# A nanobody against a dinitrogenase iron-molybdenum cofactor biosynthesis domain

The target, from a bacterial protein containing this domain: MKFAFLILGDFNEKTDRALIHGGSAQIIGVADMEEAVHVAKELCTKGIGCIELCGAFGEKGARRIIEATGNTIPIGYITHLAEQDGVYKAAFSN

The starting nanobody: DVQLQASGGGSVQAGGSLRLSCVASQNVSDLLDIGWYRQVPGSQRERVALIMDGAGFYAGSVEGRFTISRDNAKNSIYLQMNNLKPEDSAVYYCRADRGVVYWGQGTQVTVSS

Backbone model:
């Protein structure tokens, strides 16, 4: 099964890609939801088996990716334990 | 259909500050993302700052100098721009994604040496 992990940040989806293990998994940086949707559709046309999303996408972002990929492949997103809420806020509040 | 109204641009000297405002016609919490992009003539628009799922994300060139914030009661987002540099001069656009991308009108920021 081929996996892709999408991360949000100061990225360009055309250049910020890394493959490991001969392309069995890849990490792709996206700048916003529009790039994420574009990348997800591209991955599906190339036979991706699963897309994992960083926590920045949340439930709403994940639902949009599910819709964009036709609800035909696994779409997951990262969550954290509630006790880490303060730690996450401090780290992402610059 | 999302309507976006941007304001707060102007001229400042290097080292100065400006605060941009964007008022949305929809609850900002209902958007997939919302934020600020900028464009210098002859270049593509670039992301400056974005709110997704309540968290702020920044272009590396503005990190530590710019702060994006949200006021849900006013359906508004703000960009506080500190320590402005001439290379920050651009037309700044508010942008929202609700499954379809919507753009506000631009507001000009000009930073002189």
């Amino acid at each position: 099964m081929k996996f892709a992990f999408l991360i949000l940040g100061d990225f360009n989806e055309k250049t910020d890609r890394a493959l490991i293990h001969g392309g069995s998994a890849q990490i792709i940086g996206v700048a916003d939801m529009e790039e994420a949707v574009h990348v997800a559709k591209e991955l599906c046309t190339k036979g991706i088996g699963c897309i994992e999303l960083c926590g920045a996408f949340g439930e709403k972002g994940a639902r949009r990716i599910i819709e964009a990929t036709g609800n035909t492949i696994p779409i997951g997103y990262i969550t954290h334990l509630a006790e880490q809420d303060g730690v996450y806020k401090a780290a992402f509040s610059n | 259909d999302v309507q976006l109204q941007a304001s707060g641009g102007g001229s400042v000297q290097a080292g100065g500050s400006l605060r941009l405002s964007c008022v949305a016609s929809q609850n900002v919490s209902d958007l997939l993302d919302i934020g600020w992009y900028r464009q210098v003539p002859g270049s593509q628009r670039e992301r400056v700052a974005l709110i997704m799922d309540g968290a702020g994300f920044y272009a590396g060139s503005v990190e530590g100098r710019f702060t994006i914030s949200r006021d849900n009661a006013k359906n508004s987002i703000y960009l506080q721009m500190n320590n402005l540099k001439p290379e920050d001069s651009a037309v700044y656009y508010c942008r929202a994604d609700r499954g379809v991308v919507y753009w506000g009108q631009g507001t000009q920021v000009t930073v002189s040496s």

The site combines acidic target residues (D10, D32, E34), nonpolar ones (L8, M33, A56, F57, F92) and a helix bearing K60, R64 and E67. All structures and effects on binding described here are computed, not measured.

Numbering is sequential along each chain, without an antibody scheme. Mutations are always in the binder, and target residues are labelled as such. Each step modifies the best design so far, called the reference, and is compared with it.

## CDR3 and CDR2 at the acidic residues

Step 1 is D97->E, in CDR3, where the aspartate only grazes target M33 and E34. Predicted affinity is far lower, and no reliable binding pose emerges. The charge is unchanged, so the extra length may push the carboxylate toward target E34 or disturb the loop.

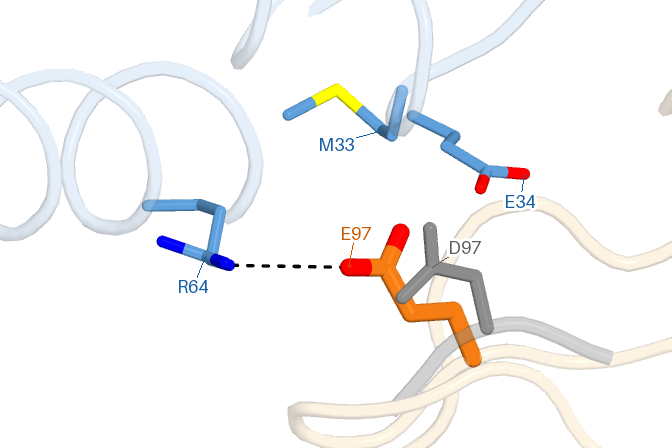
D97->E beside target M33, E34 and R64, with the old side chain gray, the new one orange and target residues blue. Each close-up shows one of several predicted models, with close polar atoms joined by dashes; the text goes by what most predictions agree on, which may be fewer bonds.

Step 2 is A59->D/D97->S. A59, in CDR2, lightly touches target D10, as D97 does target M33 and E34. The predicted loss is large, and the binder has no dependable placement. An aspartate could repel target D10, but the serine may be equally responsible.

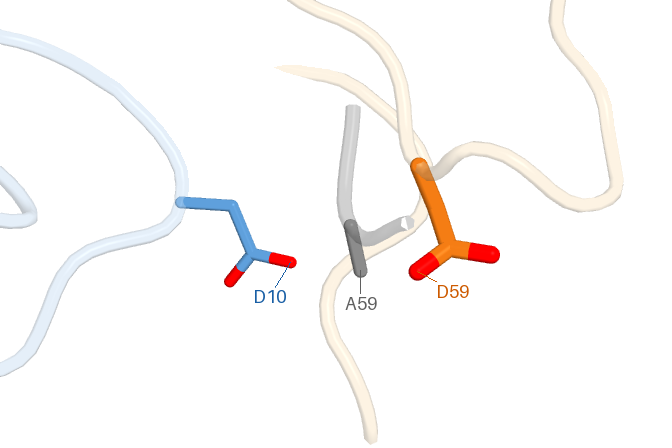
A59->D beside target D10.

Step 3, A59->Y, changes the same alanine at the edge of target D10. It is predicted to strengthen binding and becomes the reference. The tyrosine lies against target D10 and A31 and hydrogen bonds to the latter's backbone, while framework R47 gains a salt bridge to target D32. An uncharged ring with a polar tip seems well suited to covering this acidic surface.

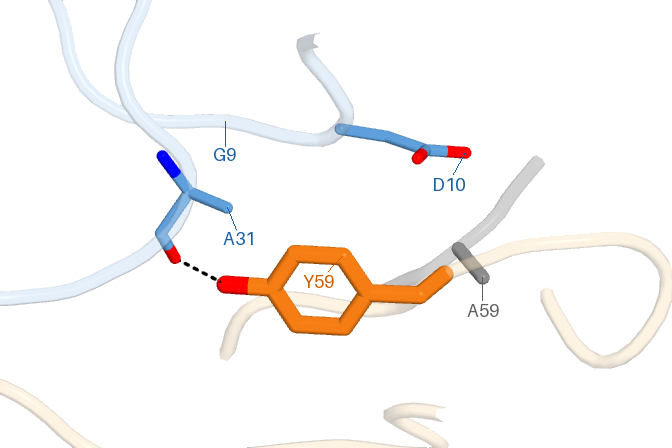
A59->Y with target G9, D10 and A31.

Step 4 is L50->V/Y59->I. In CDR2, L50 rests on target D32, and Y59 holds target D10 and A31. The variant is inferior by the score. Valine only brushes target A31, and isoleucine keeps target D10 but loses the hydrogen bond. R47 trades its salt bridges with target D32 and E35 for one with target D10 and a bond to the target F11 backbone. The smaller side chains probably cover the patch less well.

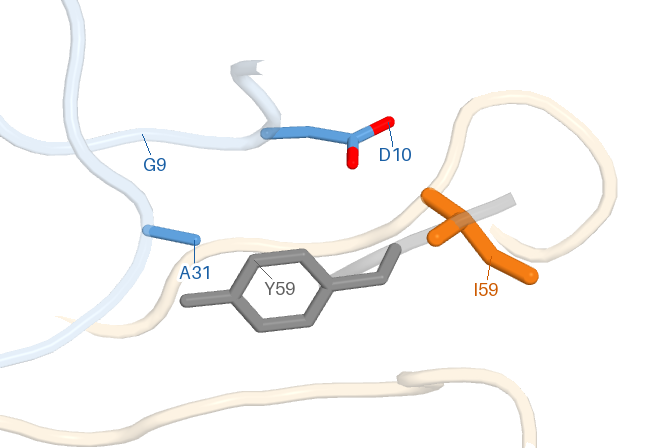
Y59->I with target G9, D10 and A31.

## The loops along the target's helices

Step 5 is S29->E/D30->Q/V101->Y. In CDR1, the S29 backbone hydrogen bonds to target K60, which D30 skims, while V101 in CDR3 is in marginal contact with target E34. The combination is predicted to weaken binding greatly. The CDR1 substitutes behave much as before, and Y101 packs against target E34 and bonds to its backbone. However, binder D33 loses its hydrogen bond to the target M33 backbone, and L50 leaves target D32. The local gain may come at the cost of a shifted interface.

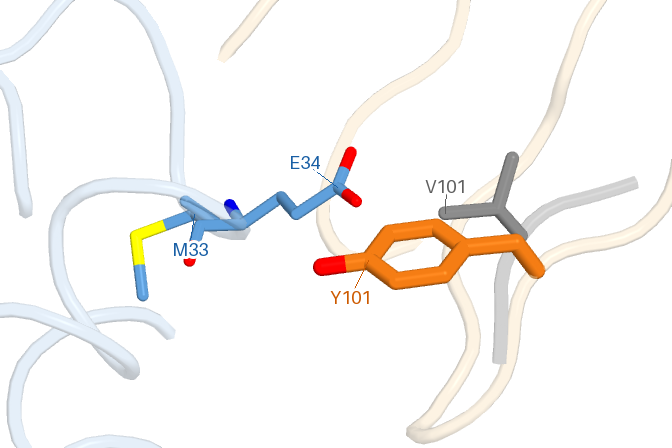
V101->Y with target M33 and E34.

Step 6, L32->V, shortens a CDR1 leucine that nestles against target M33, K60 and R64. The result is a predicted loss. Valine reaches only target M33, and binder M52 and R95 both lose contact with target D32. Leucine's length is probably needed to span the gap to the helix.

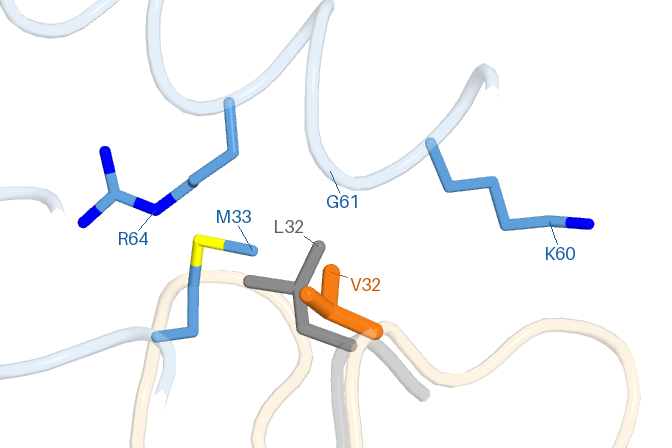
L32->V with target M33, K60, G61 and R64.

Step 7 is A55->F/G99->Y. A55 in CDR2 hardly meets target F92, and G99 in CDR3 hardly meets target R64. Predicted affinity is higher, and both mutations join Y59 in the reference. F55 packs against target A56 and F92, and Y99 against target R64 and E67. Phenylalanine suits a nonpolar patch, and tyrosine can lie along long charged side chains, so either or both may supply the gain.

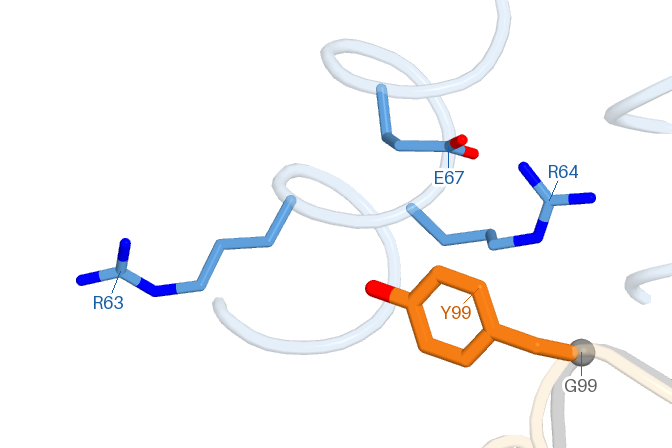
G99->Y with target R63, R64 and E67.

## The center and rim of the interface

Step 8 is F57->R/R95->K/Y99->A. Binder F57 covers target L8, G9 and A56, R95 forms salt bridges with target D32 and E34, and Y99 lies on target R64 and E67. The change is predicted to be very harmful, leaving no credible pose. A charge on a nonpolar patch, a lysine less able to bridge carboxylates and a missing ring are all plausible causes.

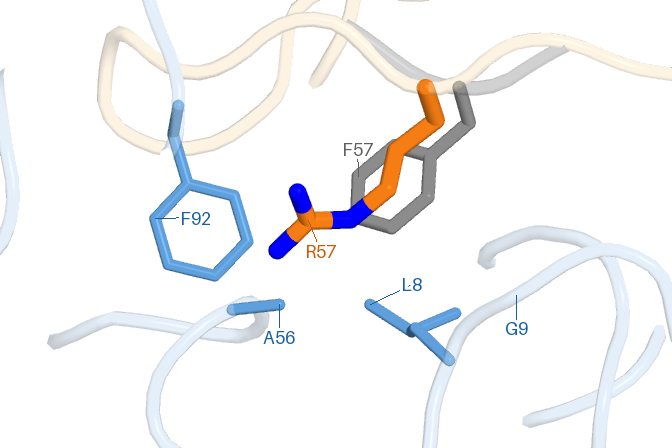
F57->R with target L8, G9, A56 and F92.

Step 9, L50->W/D97->Y, replaces the leucine on target D32 and the aspartate near target M33 and E34. This design is far inferior by the score. W50 reaches target L8, D32 and M33 and bonds to the target A31 backbone, while Y97 packs against target M33 and E34. Meanwhile, binder M52 loses target L8, D32 and A56. The tryptophan may displace a useful neighbor, though its effect cannot be separated from the tyrosine's.

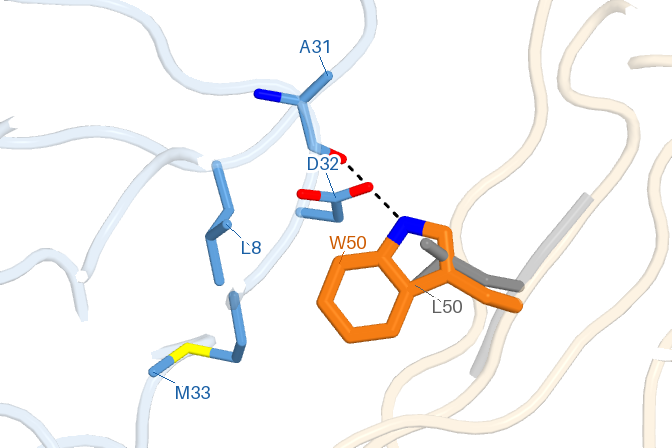
L50->W with target L8, A31, D32 and M33.

Step 10 is D33->Y/F55->V/Y99->F. D33 in CDR1 bonds to the target M33 backbone, F55 sits on target A56 and F92, and Y99 sits on target R64 and E67. Predicted affinity is much lower, and the arrangement of the complex is uncertain. Replacing a small hydrogen-bonding residue with a bulky ring is a reasonable suspect, but the other mutations could contribute.

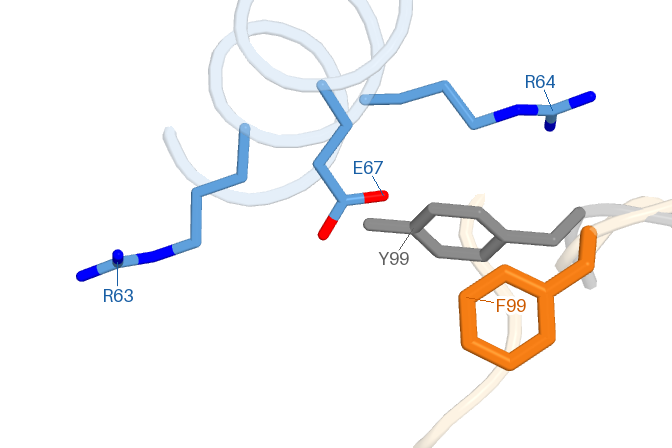
Y99->F with target R63, R64 and E67.

Step 11 is D30->N/Y59->I/Y99->V. D30 skims target K60, Y59 engages target D10 and A31, and Y99 covers target R64 and E67. A large predicted loss follows, with no trustworthy pose. Branched aliphatic side chains probably cannot match the reach of the tyrosines, and removing a negative charge near target K60 may add to the cost.

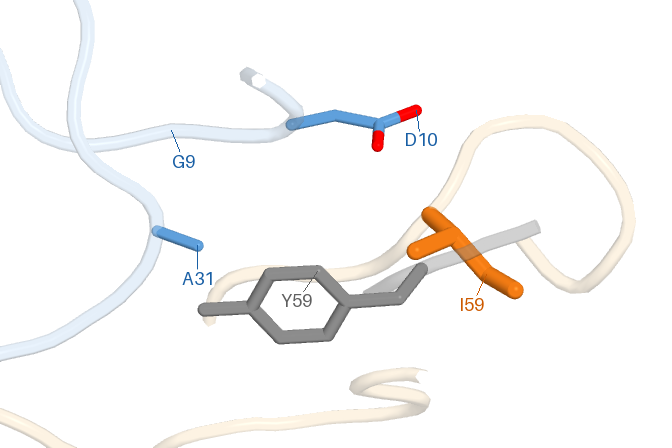
Y59->I with target G9, D10 and A31.

Step 12 is Y59->A/D97->E/Y99->R. It alters the tyrosine on target D10 and A31, the aspartate beside target M33 and E34, and the tyrosine on target R64 and E67. Binding is predicted to weaken sharply, and no pose is well supported. This is consistent with undoing step 3 and repeating step 1, so little can be concluded about the arginine.

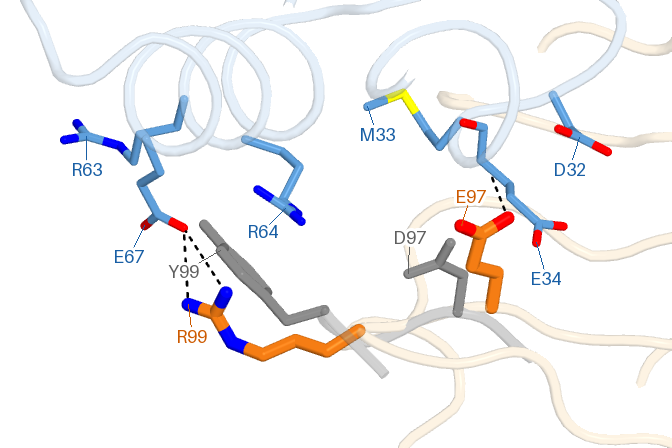
D97->E and Y99->R with target D32, M33, E34, R63, R64 and E67.

## CDR1 and CDR2 around target residues 55 to 64

Step 13, L32->W, enlarges the leucine that touches target M33, K60 and R64. It is predicted to be harmful. Tryptophan keeps target M33 and R64 but loses target K60, and Y99 comes away from target R64 and E67. Together with step 6, this suggests a space fitted to leucine, which valine underfills and tryptophan crowds.

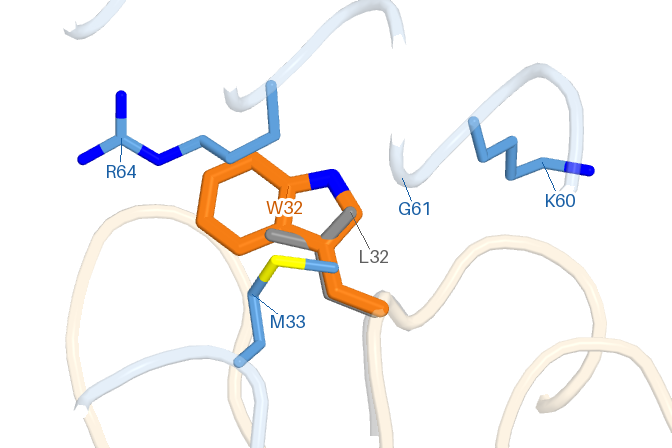
L32->W with target M33, K60, G61 and R64.

Step 14 is D53->N/G54->D/G56->K, all in CDR2. D53 lies loosely along target residues 55 to 58, and neither glycine has a lasting target contact. The outcome is a predicted gain, and all three mutations enter the reference. N53 hydrogen bonds to the backbone of target A56 and F57, D54 has no persistent partner, and K56 just reaches target N94. The binder's L31 backbone also bonds to target K60, and F55 extends onto target G55. Unlike aspartate, asparagine can donate hydrogen bonds to backbone carbonyls, a likely explanation, although replacing the glycines may also steady the loop.

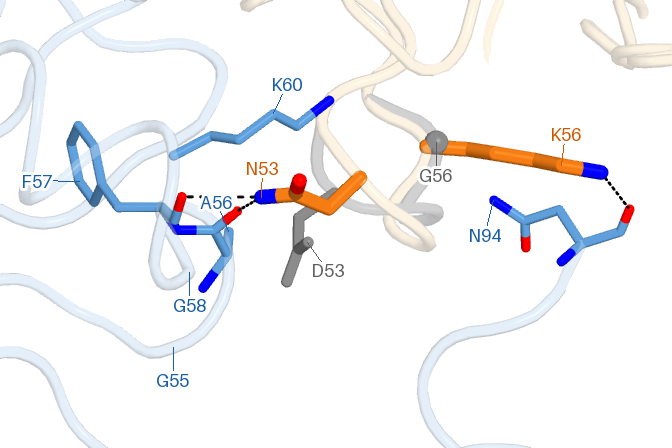
D53->N and G56->K with target G55, A56, F57, G58, K60 and N94.

Step 15, K56->A, trims the lysine that brushes target N94. Predicted affinity is essentially unchanged, and the reference keeps K56. Alanine makes the same faint contact, so the lysine's charge and length probably contributed little in step 14.

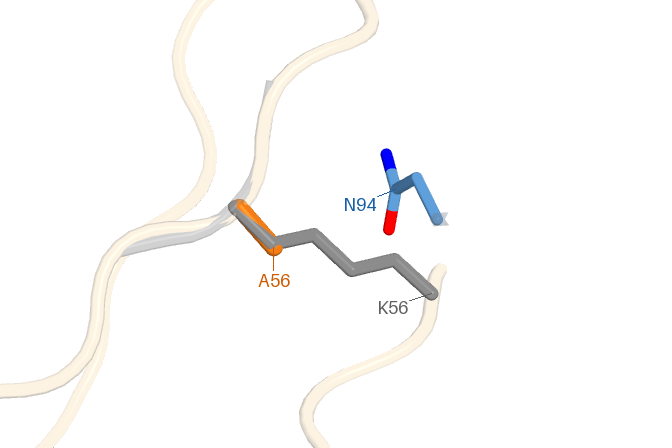
K56->A beside target N94.

Step 16, L50->H, changes the leucine resting on target D32. Predicted affinity is far lower, and the mutation is dropped. Histidine still contacts target D32, but binder L31 and D33 lose their hydrogen bonds to target K60 and M33, and M52 leaves target A56. Along with the valine and tryptophan variants, this suggests that leucine's shape helps seat the surrounding residues.

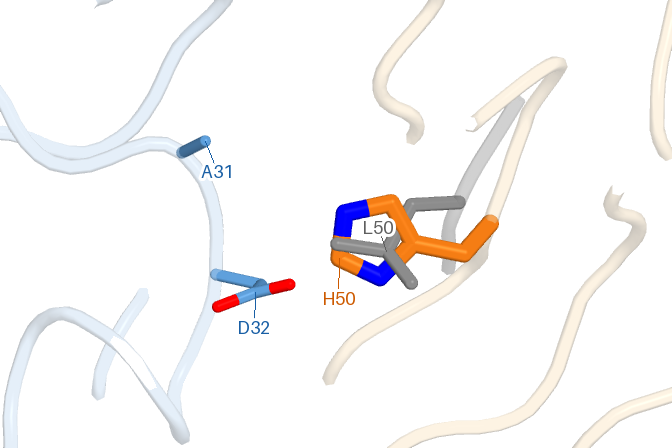
L50->H with target A31 and D32.

## The whole interface

The best design comes from step 14 and carries D53->N/G54->D/A55->F/G56->K/A59->Y/G99->Y. It is far superior to the start by the score, and its interface is predicted with confidence.

Its sequence: DVQLQASGGGSVQAGGSLRLSCVASQNVSDLLDIGWYRQVPGSQRERVALIMNDFKFYYGSVEGRFTISRDNAKNSIYLQMNNLKPEDSAVYYCRADRYVVYWGQGTQVTVSS

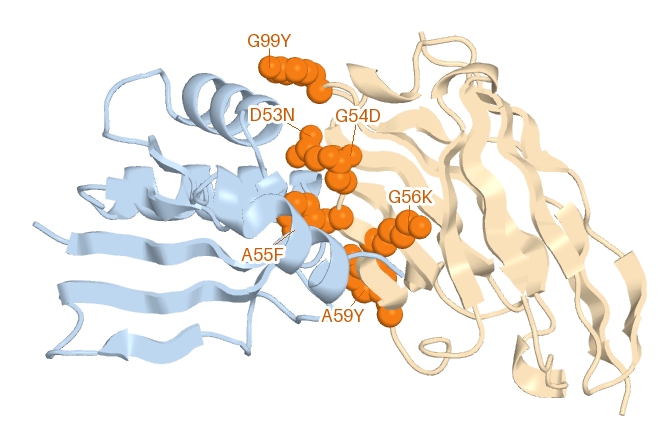
The final complex, with the target pale blue, the binder pale orange and the side chains that differ from the start as orange spheres.

The predictions favor a binder that meets target D32, E34 and E35 with arginines at 47 and 95, covers the nonpolar patch around target L8 and A56 with M52 and F57, and bonds to the target M33 backbone through D33. These roles are inferred from contacts, since none of these residues is mutated alone. Leucine is preferred at 32 and 50, and the short aspartate at 97.

Around this center, the predictions favor tyrosine at 59 over target D10 and A31. They also support, as groups, aromatic rings at 55 and 99 facing target F92 and R64, and a CDR2 loop with asparagine at 53 bonding to the target backbone. Position 56 accepts lysine or alanine. The changes to avoid are resizing the leucines, lengthening D97 and adding bulk that makes new contacts while displacing established ones.